Student: The target is an XMAP215/Dis1/CLASP TOG domain-containing protein from Eumetazoa: MAEEVDFNKLPLEERVQHKVWKARVSGYEGCVKHFKTIDDENSNEFSKYVSLLKKFVVDSNAVAQEKGLDAVLTFVECASPTISGRY

The starting nanobody, numbered sequentially, is: QVQLVESGGGSVQPGESLRLSCQASGRILGIPTMAWYRQAPGKQRELVARISHSGRIKYGDSAWGRFTISRDNTRNTVYLQMTSLNVEDTAVYYCNGRAVILGDTLEVEDYWGRGTQVTVSS

Folding the sequences together gives this model.
Amino acid sequence: MAEEVDFNKLPLEERVQHKVWKARVSGYEGCVKHFKTIDDENSNEFSKYVSLLKKFVVDSNAVAQEKGLDAVLTFVECASPTISGRY
Amino acid sequence: QVQLVESGGGSVQPGESLRLSCQASGRILGIPTMAWYRQAPGKQRELVARISHSGRIKYGDSAWGRFTISRDNTRNTVYLQMTSLNVEDTAVYYCNGRAVILGDTLEVEDYWGRGTQVTVSS
């Protein structure tokens, strides 16, 4: 039975880009938790997601889109302004 | 265009309270961080309190134990409840917000209100 694949085994970067919306939700929720654990606001772990953030907030699935927005807001809250690159 | 508008400033006597409000308006996806800063004459602008979208709070040294920051995410509004005011709290209080805006790309920009005067005198 594979209907509830354990998306948590996939890397976060893969989950947030996955074609299955439930995998993207798993990815966004994982990003929220992950970003909050990073002590260094200049960490390369934030830089990995900069190019993906727009897709988070325009997700075609409404539930995923809400979770994507949560992840973006958490990213901006936790990462250095210089990493967000929008000033 | 994003605007931040402060209200609730005024003149009070030492020991009294004031509640400041700041509402963000415009086409905003969200505001990860909202804050209050203040600037007294001849001094540099200093952080009073900052609150994140998720509710994490940091207070500046001047606010310790006397001021409370809160926010209403549904109204994009931040509040500063000030109690036990003293003359050293006299300043212009500025609202600051780091807003996320969807244009051709995602944009994250800091916005500042014009400030509201708080005067504490006997």

Tutor: All structures and binding effects here are computed predictions, not measurements.

Student: The first round combines S52N and R98T. The binder's Ser52 hydrogen-bonds to target Glu77, and its Arg98 rests on target Val76. True or false: these changes weaken binding.

Tutor: False; predicted binding barely shifts, so the starting design remains the parent. Asn52 keeps contact with Glu77 without the hydrogen bond, and Thr98 only grazes Val76. Either the lost interactions matter little or the changes offset each other.

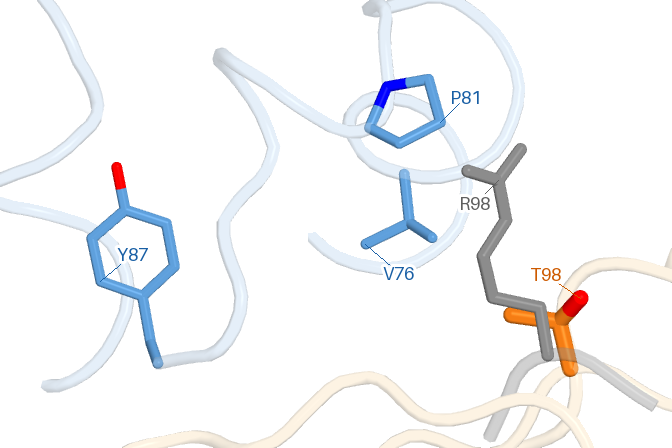
R98T beside target Val76, Pro81 and Tyr87, with the old side chain gray, the new one orange and target residues blue. Only one of the repeated predictions is pictured each time, with dashes for its possible hydrogen bonds; the discussion ignores those that don't recur across predictions.

Student: Evaluate P32A, in CDR1, where the proline lies against target Leu73, Val76 and Glu77.

Tutor: Predicted affinity increases, and this becomes the parent. Ala32 keeps only Val76, while the binder's Leu106 and Val108 gain contact with target Tyr87. A smaller residue may let the binder settle more comfortably against this helix.

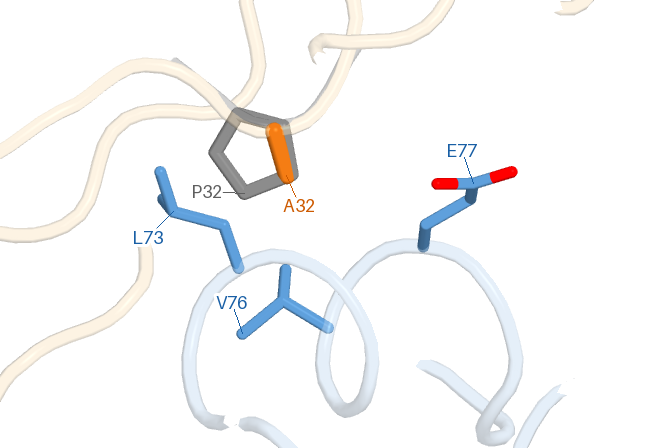
P32A with target Leu73, Val76 and Glu77.

Student: How do G103A and E107S look, in CDR3? Gly103 brushes target Lys54, and Glu107 has no lasting contact.

Tutor: Unremarkable, with predicted binding unchanged, so the parent stays. Ala103 loses touch with the target, and Ser107 just reaches its Tyr87. Both positions seem peripheral.

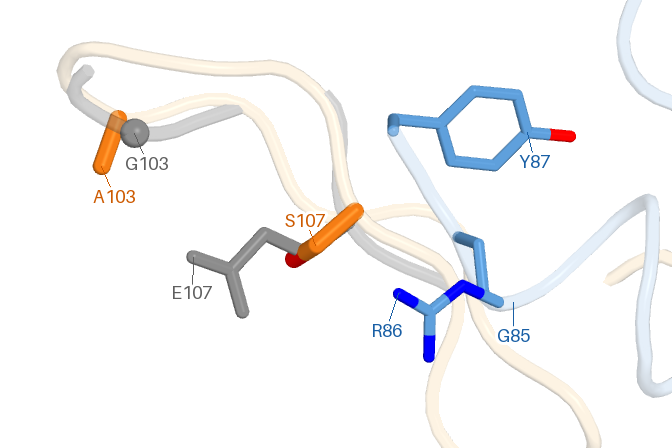
E107S and G103A, with target Gly85, Arg86 and Tyr87.

Student: Ala32 sits on target Val76, while Glu107 is free of the target. True or false: A32H with E107I makes a weaker binder.

Tutor: True, it is predicted to be much weaker. His32 reaches target Leu73 as well as Val76, and Ile107 makes no stable contact. I suspect the ring crowds the helix, though this pair cannot separate the two changes.

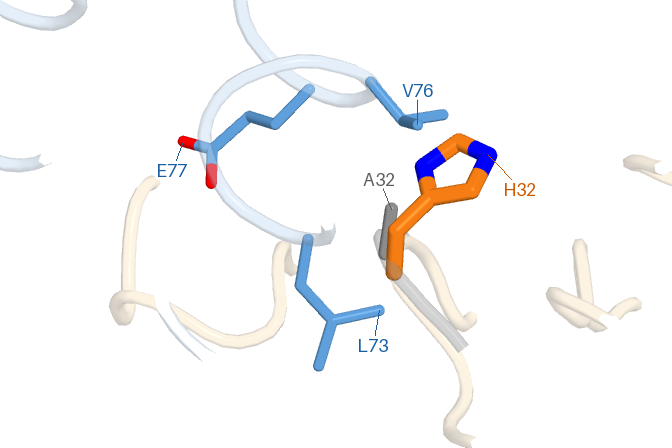
A32H with target Leu73, Val76 and Glu77.

Student: Evaluate G30A, in CDR1, where the glycine skims target Leu73.

Tutor: There is no discernible effect on predicted affinity, and it is not kept. Ala30 meets target Leu69 and Leu73, and binder Leu29 gains Leu69. However, binder Val100 leaves Leu73 and Ser52 loses its hydrogen bond to Glu77, so gains and losses may cancel.

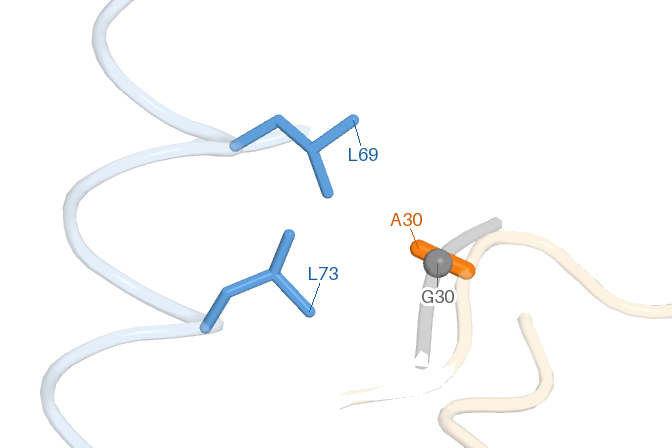
G30A with target Leu69 and Leu73.

Student: How does V100L look? This CDR3 valine leans on target Leu73.

Tutor: Binding is predicted to stay about level, so the parent stands. Leu100 extends to target Val72 as well. The hydrophobic patch apparently accepts a longer side chain without rewarding it here.

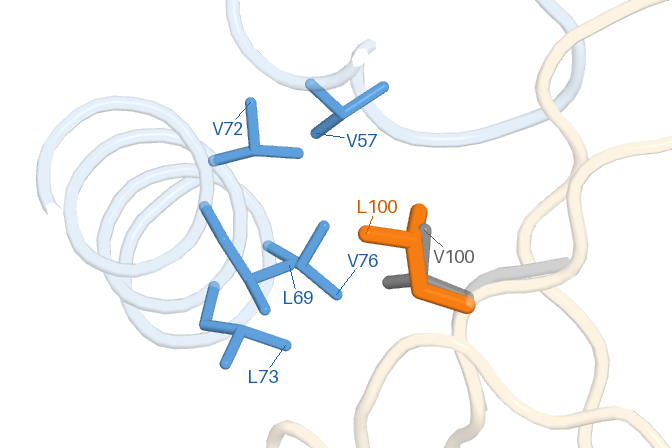
V100L with target Val57, Leu69, Val72, Leu73 and Val76.

Student: Asp104 has a backbone hydrogen bond with target Lys54. True or false: D104S weakens binding.

Tutor: False; the prediction hardly moves. Ser104 keeps that bond, which probably explains why the acidic side chain is dispensable.

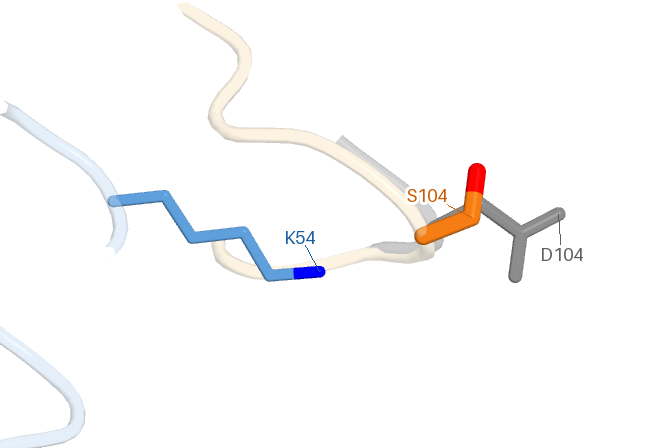
D104S with target Lys54.

Student: Evaluate T33K. This CDR1 threonine has no persistent target contact.

Tutor: Predicted affinity is essentially the same, and the parent is retained. Lys33 lies against target Glu77 but forms no salt bridge. Binder Ser54 and Arg56 gain hydrogen bonds while Val108 loses target Tyr87, a rearrangement with no evident net benefit.

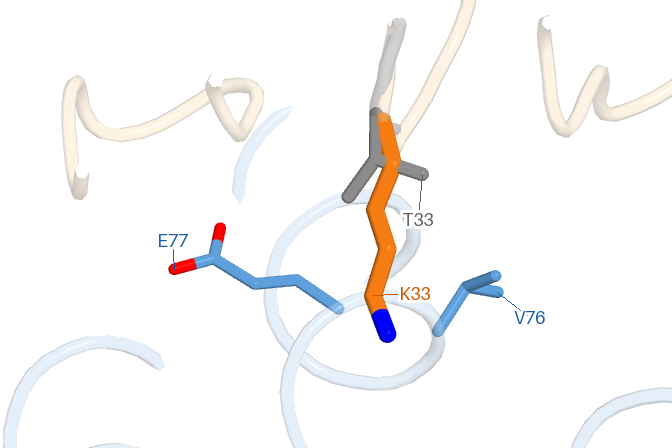
T33K with target Val76 and Glu77.

Student: How do G30K, I31L, R56Q and L106M look together? Gly30 and Ile31 graze target Leu73, Arg56 forms a salt bridge with target Glu77, and Leu106 contacts target Leu53, Lys54 and Tyr87.

Tutor: Poor; predicted binding deteriorates sharply. Lys30 lies on Leu69 and Leu73, Leu31 changes little, Gln56 loses the salt bridge, and Met106 trades Lys54 for target Val72. A charge against leucines could be costly, as could the lost bridge, but no single change can be blamed.

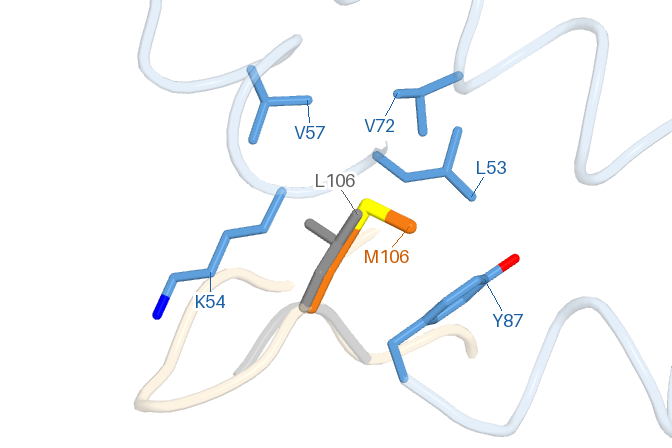
L106M with target Leu53, Lys54, Val57, Val72 and Tyr87.

Student: This round combines G30A, S52N, S54T and V100L. Gly30 and Val100 meet target Leu73, Ser52 hydrogen-bonds to target Glu77, and Ser54 brushes target Lys36 and Glu77. True or false: binding weakens.

Tutor: False, it is predicted to strengthen, and all four changes join Ala32 in the new parent. Ala30 covers target Leu69 and Leu73, while Leu100 spans Val72, Leu73 and Val76. Asn52 stays against Glu77, and Thr54 skims target Asp70, to which binder His53 now hydrogen-bonds. Arg56 loses its salt bridge, so that appears nonessential. G30A and V100L were each neutral alone; the changes may cooperate, though the contribution of S54T is unknown.

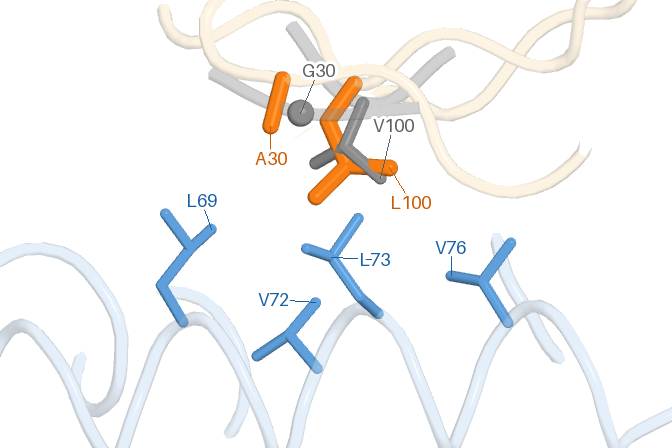
V100L and G30A with target Leu69, Val72, Leu73 and Val76.

Student: Evaluate D104Y, again at the aspartate with a backbone bond to target Lys54.

Tutor: No clear effect on affinity is predicted, so the parent holds. Tyr104 preserves the bond, as serine did. Side-chain identity seems to matter little here.

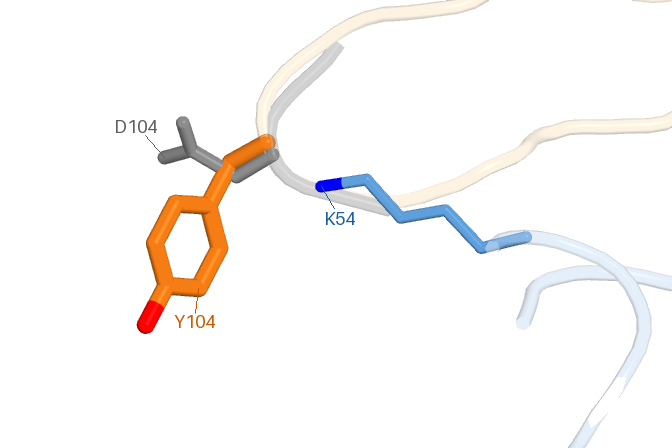
D104Y with target Lys54.

Student: How do T33L, R98N, D104S and L106F look? Thr33 grazes target Glu77. Arg98 contacts target Val76 and Pro81 and hydrogen-bonds to Ser84. Asp104 bonds to target Lys54, and Leu106 sits against target Leu53, Lys54 and Val57.

Tutor: Poor, with weaker binding predicted. Leu33 presses on Glu77, Asn98 retains only a light touch on Val76, and Ser104 loses the backbone bond. Phe106 adds target Val72, which binder Leu100 gives up. The ring may displace its neighbours, but the changes are confounded.

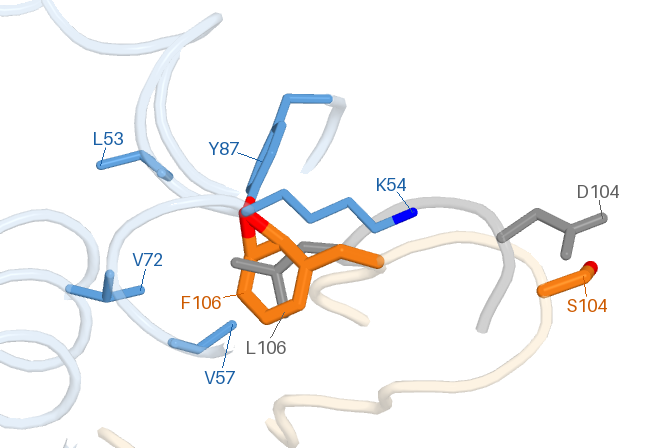
L106F and D104S with target Leu53, Lys54, Val57, Val72 and Tyr87.

Student: Ala32 now rests on target Val76 and Glu77. True or false: A32Q makes a weaker binder.

Tutor: True, according to the prediction. Gln32 adds target Leu73, and binder Asn52 and Arg56 gain polar interactions with Glu77. But binder His53 loses its hydrogen bonds to target Asp70 and Glu77 and its contact with Thr74. As with proline and histidine, extra bulk here seems to disturb the fit.

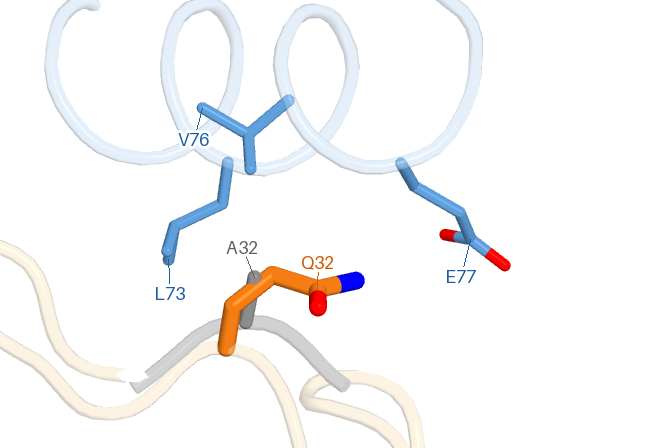
A32Q with target Leu73, Val76 and Glu77.

Student: Evaluate T33H, L106Y, E107T and E109D together. Thr33 and Glu107 lightly touch target Glu77 and Gly85, respectively. Leu106 contacts target Leu53, Lys54 and Val57, and Glu109 has no regular partner.

Tutor: Predicted affinity decreases greatly. His33, Thr107 and Asp109 make no lasting contacts, Tyr106 loses Leu53, and binder His53 loses its bond to target Asp70. A bulky, polar-tipped ring may suit the patch poorly, although it is not tested alone.

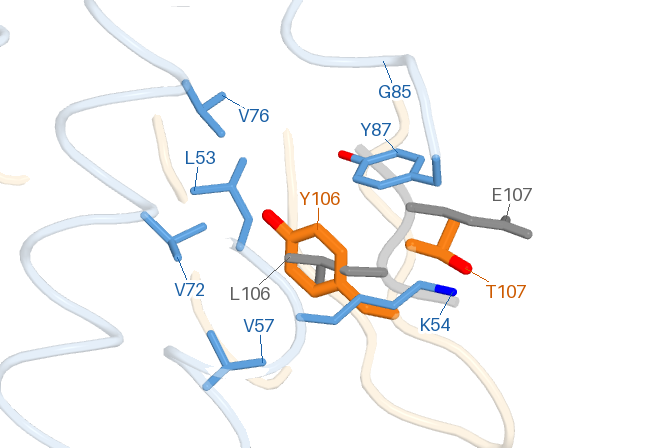
L106Y and E107T with target Leu53, Lys54, Val57, Val72, Val76, Gly85 and Tyr87.

Student: How does L106T look by itself, replacing that leucine on target Leu53, Lys54 and Val57?

Tutor: Poor; modelled binding declines. Thr106 gains a backbone hydrogen bond with Lys54 and contact with target Tyr87, but gives up the leucine's packing. Threonine is probably too short and polar to cover this hydrophobic surface.

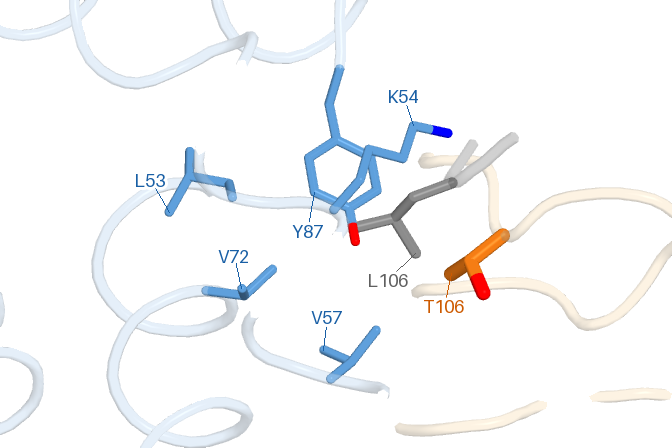
L106T with target Leu53, Lys54, Val57, Val72 and Tyr87.

Student: Ala30 lies on target Leu69 and Leu73, and Asn52 on target Glu77. True or false: A30Y with N52Y weakens binding.

Tutor: True, and the predicted loss is large. Both tyrosines keep the same partners, but binder Leu29 loses Leu69 and Ala32 loses Glu77. One or both rings may be too large for a close fit.

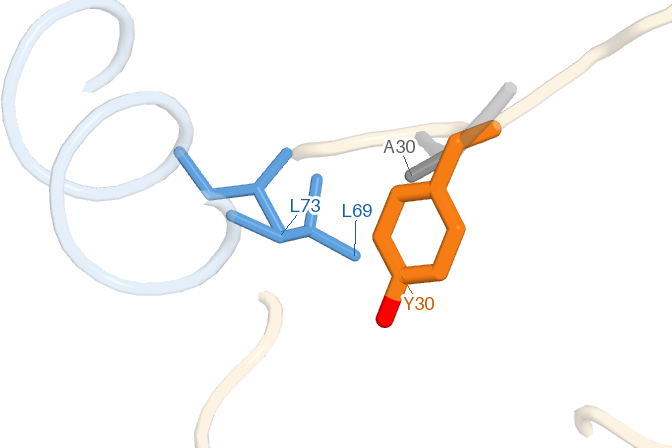
A30Y with target Leu69 and Leu73.

Student: Evaluate T54E with R98T. Thr54, in CDR2, skims target Asp70. Arg98 contacts target Val76 and Pro81 and hydrogen-bonds to Ser84.

Tutor: Predicted affinity increases, and both changes are kept. Glu54 forms a salt bridge with target Lys36, despite lying near the like-charged Asp70. Thr98 merely brushes Val76. The bridge is a plausible source of the gain, but neither change is isolated.

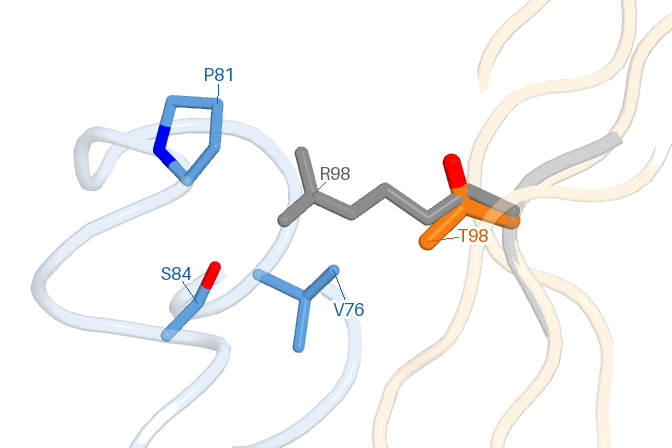
R98T with target Val76, Pro81 and Ser84.

Student: Which design comes out best overall?

Tutor: That one, carrying G30A, P32A, S52N, S54E, R98T and V100L. It is predicted to bind far better than the start, with a confidently modelled interface.

Its sequence is: QVQLVESGGGSVQPGESLRLSCQASGRILAIATMAWYRQAPGKQRELVARINHEGRIKYGDSAWGRFTISRDNTRNTVYLQMTSLNVEDTAVYYCNGTALILGDTLEVEDYWGRGTQVTVSS

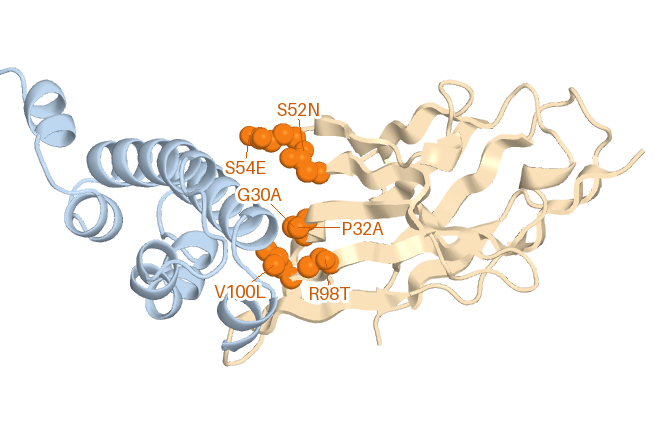
The final complex, with the target pale blue, the binder pale orange and side chains that differ from the start as orange spheres.

Student: What does this target want from a binder?

Tutor: The predictions favor aliphatic side chains over the target's helical surface of Leu53, Val57, Val58, Leu69, Leu73 and Val76. Binder leucines 29, 100, 102 and 106 supply much of that cover, alongside Val108. Position 32 does best with alanine, and position 30 accepts alanine or glycine.

Polar contacts border this patch. In the final model, binder His53 hydrogen-bonds to target Asp70 and Glu77, Asn52 lies against Glu77, and Glu54 pairs with target Lys36. Binder positions 103 and 104 hold target Lys54 through backbone bonds, leaving freedom of side chain at 104.

The predictions argue against enlarging Ala32 or replacing Leu106 with a short polar residue. Large residues at 30, tyrosine at 52, and methionine or aromatics at 106 are also suspect, though seen only in combinations. Extra contacts at one position often come with losses elsewhere, so the predictions favor side chains that fit without displacing their neighbours.